# Reading the interface of a minibinder for a gliding motility protein

The binder covers a mixed surface on a gliding motility protein from Bacteroidota: a largely hydrophobic N-terminal helix, the loop after it, and a patch of strands and loops where lysines mingle with aromatic and proline rings.

Target sequence: MKNKFIIAGASLLLSLPSFSQDAKAKEILDAVSSKTKAYKSFKTDFTYTMENKTEKINEKQTGTLISKGNKFHLVLAGQEVFSDGKAIYTYIKEANEMQINAIPSDAESDETISPNNIFTMYEKGFKYKYENEEKTEGKTMHIINLYPVKPKEKSYHTITLTIDAAAKQINKIKISGKDGTIFTYQVKTFEPDFTVEDSKFTFNKTKYPKAEIVDLRE

Starting binder, 69 residues: SSEEKMLDYIQLLLEYLVDELEEIQEDLEKNPDMSEEEQEEFIEKRMEEFIKNQKPSAKFHIEKFLEEQ

A model of the two together, with the target as the first chain:
Amino acid sequence: MKNKFIIAGASLLLSLPSFSQDAKAKEILDAVSSKTKAYKSFKTDFTYTMENKTEKINEKQTGTLISKGNKFHLVLAGQEVFSDGKAIYTYIKEANEMQINAIPSDAESDETISPNNIFTMYEKGFKYKYENEEKTEGKTMHIINLYPVKPKEKSYHTITLTIDAAAKQINKIKISGKDGTIFTYQVKTFEPDFTVEDSKFTFNKTKYPKAEIVDLRE
Amino acid sequence: SSEEKMLDYIQLLLEYLVDELEEIQEDLEKNPDMSEEEQEEFIEKRMEEFIKNQKPSAKFHIEKFLEEQ
Repeated sequence: MKNKFIIAGASLLLSLPSFSQDAKAKEILDAVSSKTKAYKSFKTDFTYTMENKTEKINEKQTGTLISKGNKFHLVLAGQEVFSDGKAIYTYIKEANEMQINAIPSDAESDETISPNNIFTMYEKGFKYKYENEEKTEGKTMHIINLYPVKPKEKSYHTITLTIDAAAKQINKIKISGKDGTIFTYQVKTFEPDFTVEDSKFTFNKTKYPKAEIVDLRE
Repeated sequence: SSEEKMLDYIQLLLEYLVDELEEIQEDLEKNPDMSEEEQEEFIEKRMEEFIKNQKPSAKFHIEKFLEEQ
């Protein structure tokens, strides 16, 4: 009896108006994605902050990401992470340890936010809403909120993008955690078509003398 | 405006609620041998988890909405 009531209730709720698809937000996000994908490579310096007033957490770090196609090199939080498109290498300087991981599947990538995917993760798995327009130092910024399609699987409830309208580039990414922790990635510099050697993305054991190798692939 | 942003968020919460109710129904169908009491406890726990997983300001609005129903 109650199972049929739940089915009937769900059917009635399905007749409710849908959260409107925000055409303006989608147009802006598509333009940002298209422009970023057109670069052969890029380099960006950013600040990362993690704040939680209740837990008295207030951390700030600088990071650098270099991207070239499916290859990347990231420095953040005392770690160096890079990929040649075949595996992911994480060097932990304090431990002199190199961890090797397989490339996550598309499904695994959709389920997590990490430093190496933070600038591309907005492209799928979200409902988006144009929030407002702001001016910062004479530049027009679009503010867009992202809400996960599968909210139960996420540690956050909202991602807020600040987009430089003229440059069509992400300026800031704010992740609002369900536990009140706020993670913020603030772009400081962006260098499109940055010239970089492929050796930047390749594991060379001689560059990491006596490092312990921990192969986590499987 | 803040009123418009609140209405947008309420609409999002309704879509999330519909999705959760559909999932609960699917899970109950996968477990047809549950007693009526077990089903009620299962639904109650799932709804508590659903509310807990929303942003804090939304919890108040969801609880108020459910009370008025």

At the start, the binder's first helix lies against target L13, F19, Y147 and P151 and forms salt bridges with K127, K129 and K152. Its second helix reaches target K2, I6, H157 and K178. All structures and outcomes here are computed predictions, with no binding measured.

Each round tests a substitution against the reference, meaning the best design so far.

## Round 1

Q: What does L28→F do in the binder's first helix?

A: It is predicted to be neutral and is not kept. Leucine only grazes target N3 and I6, and phenylalanine grazes N3 alone, so the larger ring finds no new packing.

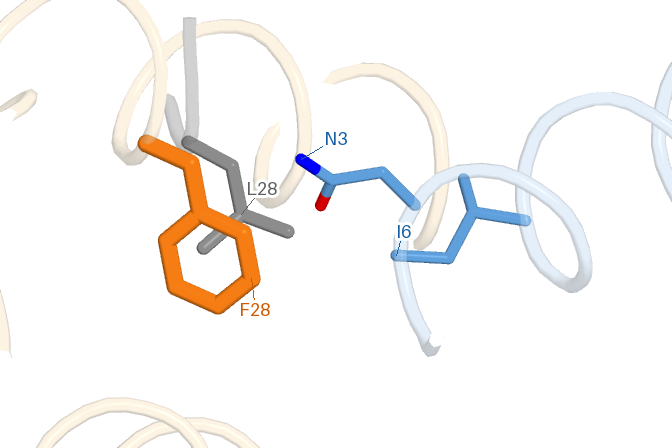
Binder L28→F, with the old side chain gray, the new one orange, and target N3 and I6 blue. Throughout, dashed lines are the polar contacts of just the one model drawn; the discussion ignores those that don't recur across predictions.

## Round 2

Q: How does Q25→E, which adds a negative charge to the first helix, fare?

A: It scores about level with the reference, so glutamine stays. The amide brushes target I6 and I7, while glutamate makes no lasting contact. That light touch appears to be worth little.

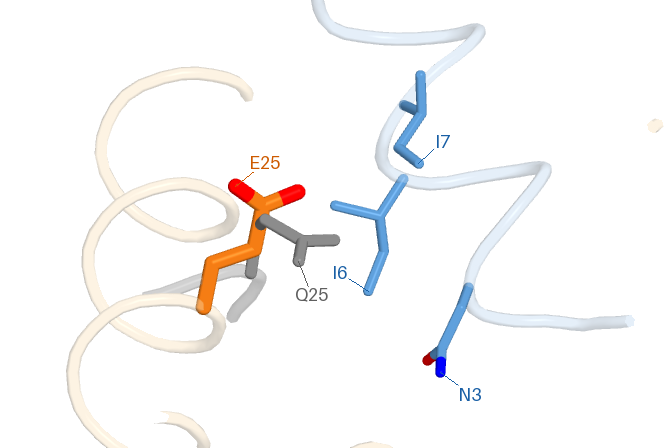
Binder Q25→E with target N3, I6 and I7.

## Round 3

Q: What follows from placing a small polar residue in the first helix with L28→T?

A: Predicted binding is essentially unchanged, and leucine remains. Threonine gives up the faint contacts with target N3 and I6, suggesting that this position carries little load.

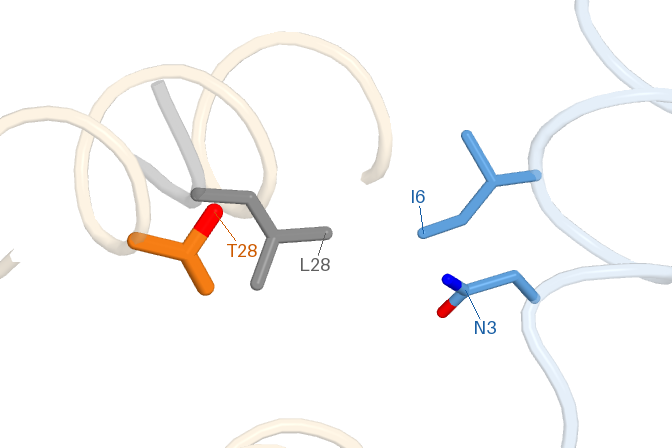
Binder L28→T beside target N3 and I6.

## Round 4

Q: How does the complex respond to Y16→P, midway along the binder's first helix?

A: The substitution is predicted to destabilize the complex and is dropped. Tyrosine hydrogen-bonds to the backbone of target P148 and rests against P151, whereas the proline variant cannot be placed reliably. Losing those contacts is a likely cause, and proline may also distort the helix.

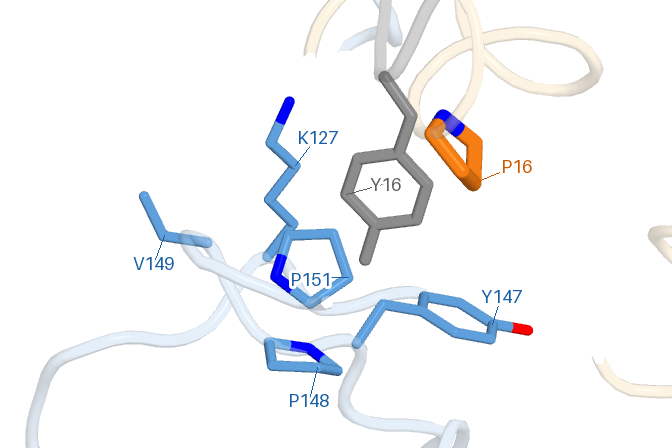
Binder Y16→P laid onto the earlier design's pose, with target Y147, P148 and P151.

## Round 5

Q: What comes of E22→I, an exchange of charge for hydrophobicity in the first helix?

A: The predicted effect is neutral, leaving the reference as it is. Neither side chain holds a steady contact with the target, so the added hydrophobic surface seems to go unused. Elsewhere, binder Q11 loses its packing against target S18.

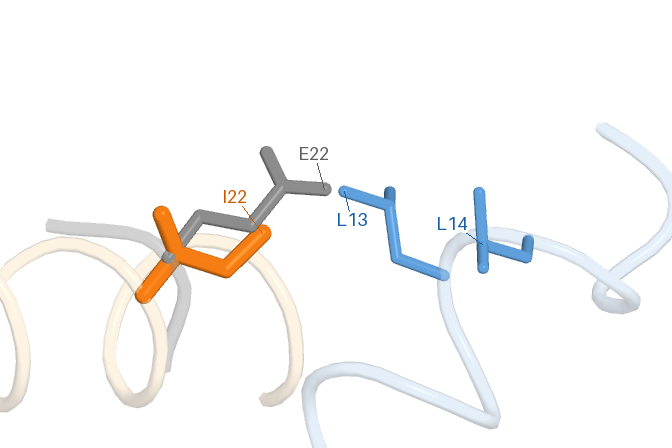
Binder E22→I with target L13 and L14.

## Round 6

Q: Where does Q39→R, in the binder's second helix, score?

A: About even with the reference, and it is not adopted. Glutamine skims target N3, and arginine finds no stable partner. A salt bridge appears between binder E44 and target K2, without a net gain.

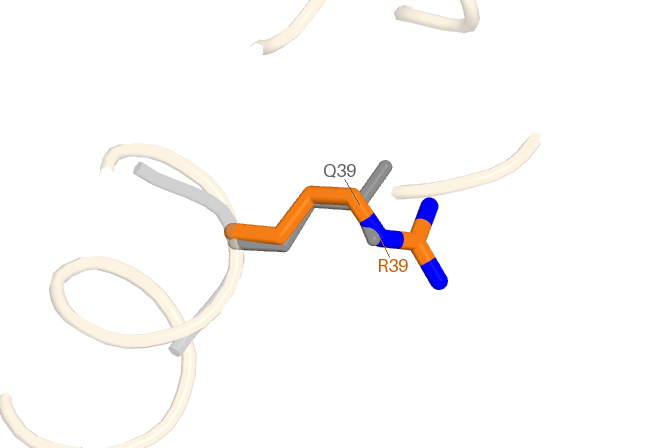
Binder Q39→R, with the old binder laid onto the new pose and no target residue near enough to draw.

## Round 7

Q: What is the effect of R46→W in the second helix?

A: It is predicted to be deleterious, so arginine stays. R46 sits near the like charge of target K152, and removing that repulsion might seem helpful, yet the tryptophan variant has no dependable binding pose. The contacts do not explain this result.

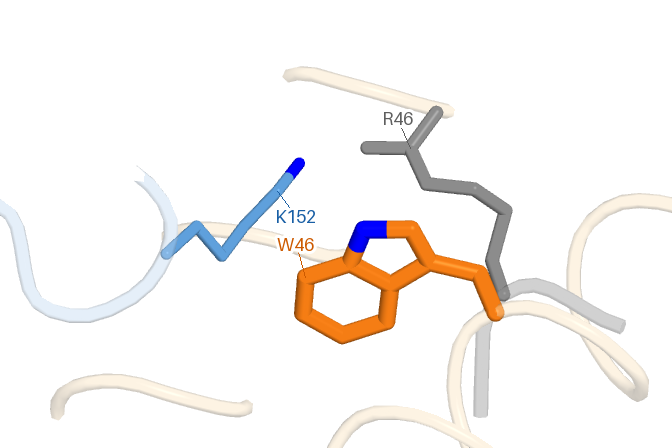
Binder R46→W laid onto the earlier design's pose, beside target K152.

## Round 8

Q: How does L12→F, in the first helix, affect predicted binding?

A: Predicted binding is weaker, and leucine is retained. L12 nestles against target F19 and Y147, but with phenylalanine the binder's placement becomes uncertain. The space by these two aromatic residues may suit leucine better than a larger, rigid ring.

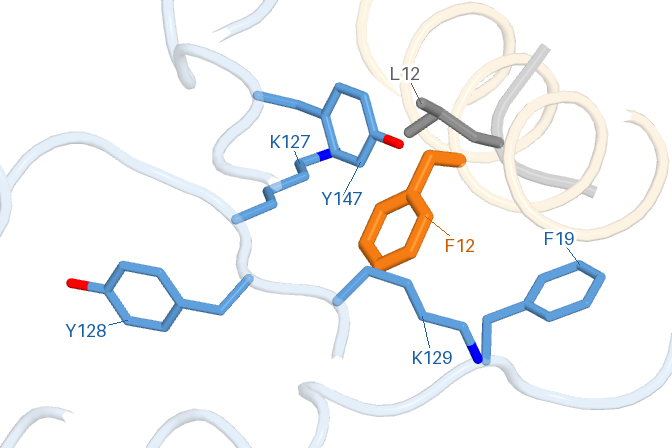
Binder L12→F among target F19, K127, Y128, K129 and Y147.

## Round 9

Q: What happens with L28→Y in the first helix?

A: The variant scores much like the reference and is set aside. Tyrosine makes no steady contact in place of leucine's glancing ones with target N3 and I6. Alongside phenylalanine and threonine, it points to a tolerant position at the interface's edge.

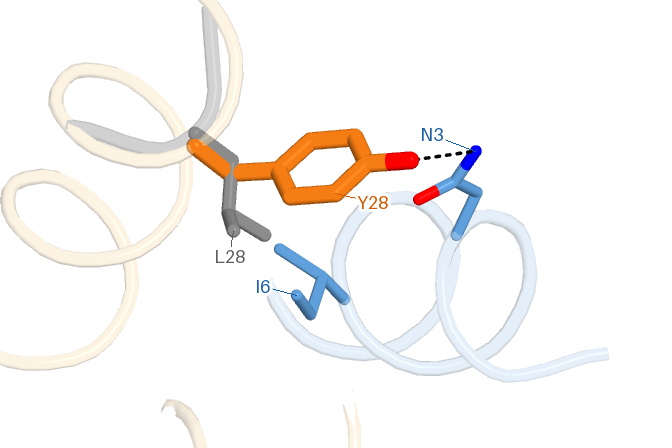
Binder L28→Y with target N3 and I6.

## Round 10

Q: What does Q54→M do in the binder's second helix?

A: It is predicted to boost binding greatly, and the variant becomes the reference. Glutamine has no steady target contact, whereas methionine packs against target P151, which binder Y16 also touches. A flexible nonpolar chain plausibly covers the proline ring better than an amide can.

Other shifts may contribute. Binder Y16, P56 and S57 gain packing with target P148, K178 and H157, respectively, while binder Q11 and K55 lose theirs with target S18 and H157.

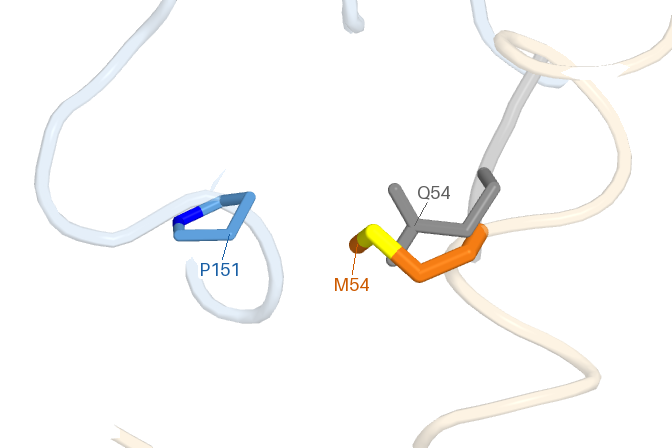
Binder Q54→M beside target P151.

## Round 11

Q: With M54 in the binder, how does Q25→E fare in the first helix?

A: It is predicted to be neutral and is not carried forward. Both side chains now lie against target I7, a contact that probably depends on their similar shape more than on charge.

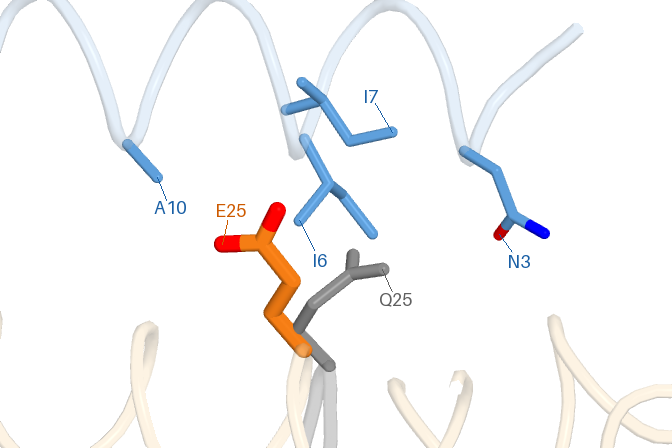
Binder Q25→E with target N3, I6, I7 and A10.

## Round 12

Q: What results when Y16→F removes a hydroxyl from the first helix?

A: The variant scores below the reference, so tyrosine stays. Phenylalanine still touches target P148 and P151 and adds K127, Y147 and V149, but the hydrogen bond to the P148 backbone is gone.

Elsewhere, binder Y9 gains packing with target Y147, binder D19 pairs with target K127, and binder D8 loses packing with target K129. The added contacts apparently cannot make up for the hydroxyl, which may hold the ring in position.

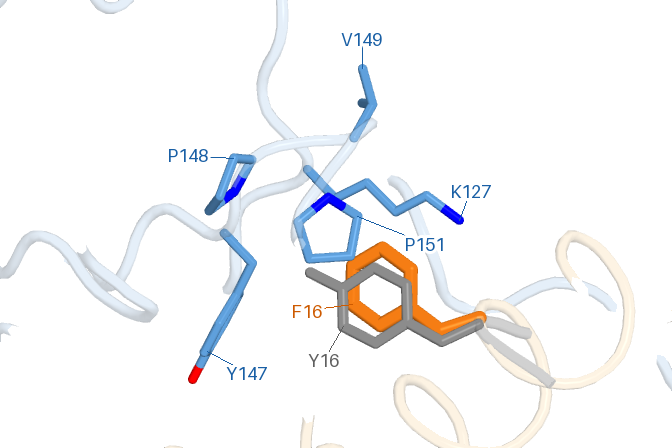
Binder Y16→F among target K127, Y147, P148, V149 and P151.

## Round 13

Q: How does an aliphatic side chain perform at the same position, in Y16→I?

A: Predicted binding is far weaker, and the substitution is rejected. No trustworthy pose emerges. Isoleucine lacks both the ring that meets target P148 and P151 and the hydroxyl that can bond to the backbone, so hydrophobicity alone seems insufficient.

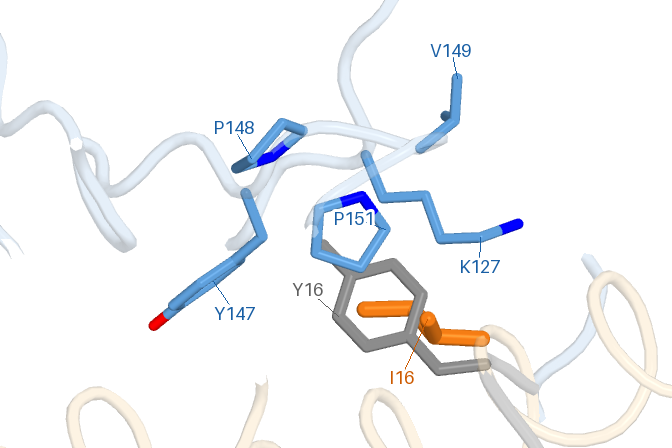
Binder Y16→I with target K127, Y147, P148, V149 and P151.

## Round 14

Q: What about the smaller side chain of Y16→V?

A: This is predicted to diminish binding sharply and is also discarded. The binder again cannot be placed with confidence. Valine probably falls short of target P148 and P151, and its side chain cannot replace tyrosine's hydrogen bond.

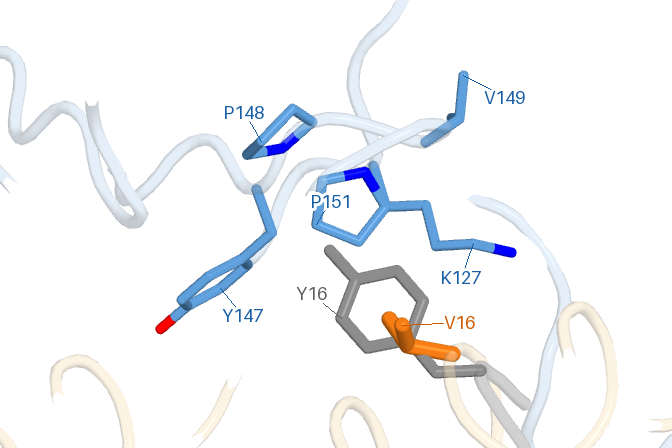
Binder Y16→V near target K127, Y147, P148, V149 and P151.

## Round 15

Q: What does shortening a polar side chain in the first helix, Q11→S, do?

A: Predicted binding hardly moves, and glutamine is kept. Both residues pack against target F19, so that contact does not appear to need glutamine's length.

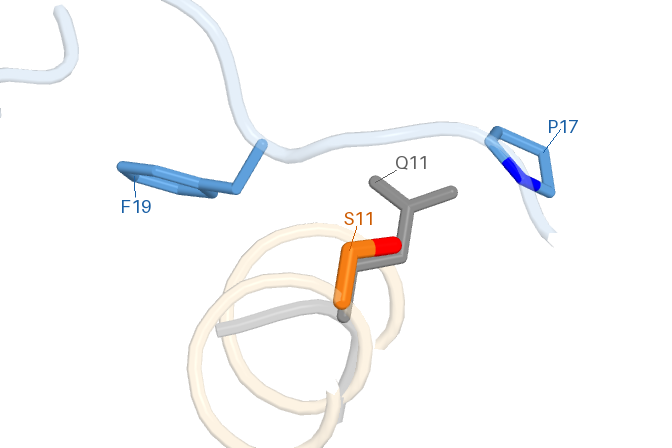
Binder Q11→S beside target P17 and F19.

## Round 16

Q: How does N53→D, in the binder's second helix, affect the complex?

A: It is predicted to stabilize the complex and joins M54 in the reference. Asparagine leans on target K152 and hydrogen-bonds to K178, while aspartate forms a salt bridge with K178. Pairing opposite charges with almost no change in size is the likely advantage.

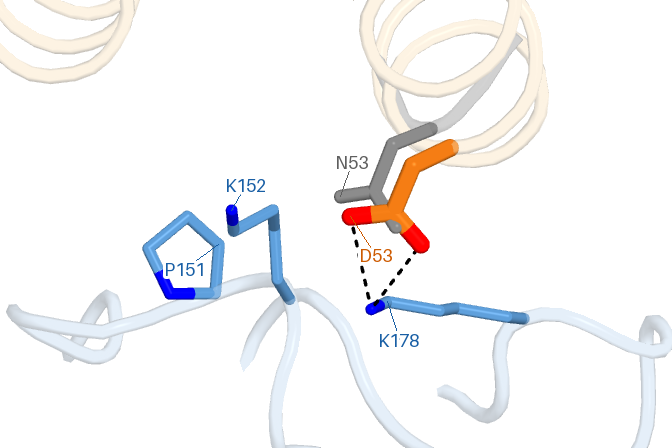
Binder N53→D with target P151, K152 and K178.

## Round 17

Q: In a binder carrying D53 and M54, what does Q25→E do?

A: It scores on a par with the reference, which stands. Glutamine contacts target N3 and I7, and glutamate keeps only I7. Binder K5 gains a salt bridge with target E131, but these shifts bring no overall advantage.

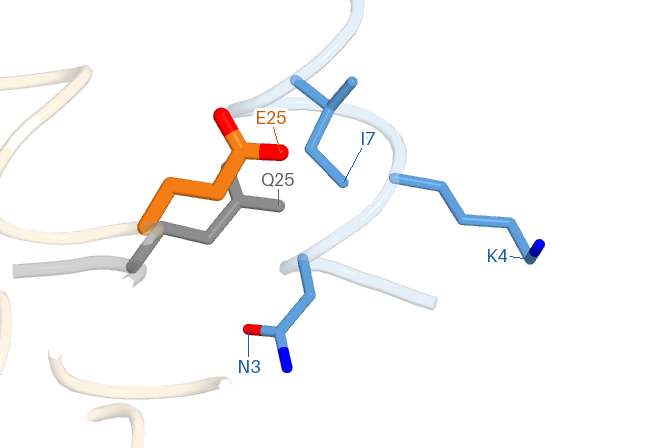
Binder Q25→E near target N3, K4 and I7.

## Round 18

Q: What is the outcome of S57→G in the second helix?

A: It is predicted to be beneficial and enters the reference. Serine packs against target H157, which glycine scarcely reaches. Meanwhile, binder H61 switches its hydrogen bond from target Y147 to T158, binder Y9 settles against Y147, and binder K5 bonds to the backbone of target E131.

The local contact does not explain the gain, though removing the side chain may let the helices seat differently.

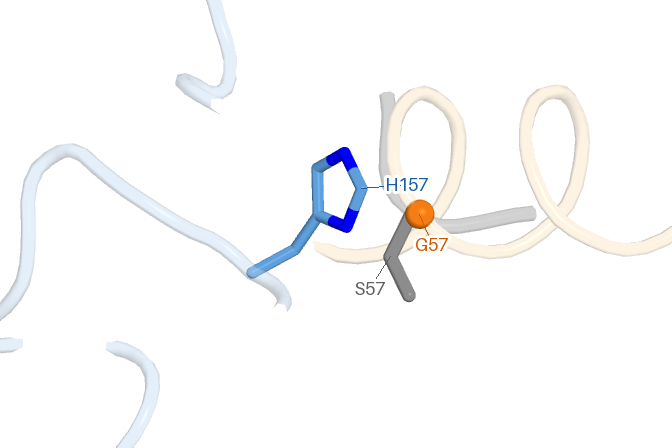
Binder S57→G beside target H157.

## The resulting design

The best design overall carries N53→D/Q54→M/S57→G and scores far above the start.

Final sequence: SSEEKMLDYIQLLLEYLVDELEEIQEDLEKNPDMSEEEQEEFIEKRMEEFIKDMKPGAKFHIEKFLEEQ

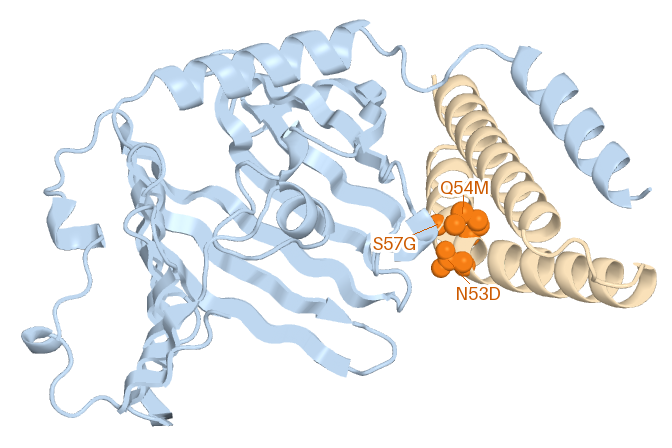
The whole final complex, with the target pale blue, the binder pale orange and the side chains that differ from the start as orange spheres.

## What this target wants from a binder

The predictions favor a first helix anchored by leucine at 12, against target F19 and Y147, and tyrosine at 16, whose ring and hydroxyl suit target P148 and P151. Around these anchors, binder D8, E15, E20 and E23 pair with target lysines, although no round tests those salt bridges directly.

In the second helix, the largest predicted gain comes from methionine at 54, a nonpolar partner for target P151. The predictions also favor aspartate at 53, opposite target K178, and glycine at 57, whose effect may be indirect and specific to this binder.

The substitutions tried at binder positions 11, 22, 25, 28 and 39 make little difference. Those to avoid, by these predictions, are phenylalanine at 12, tryptophan at 46, and replacements that strip position 16 of its hydroxyl or ring.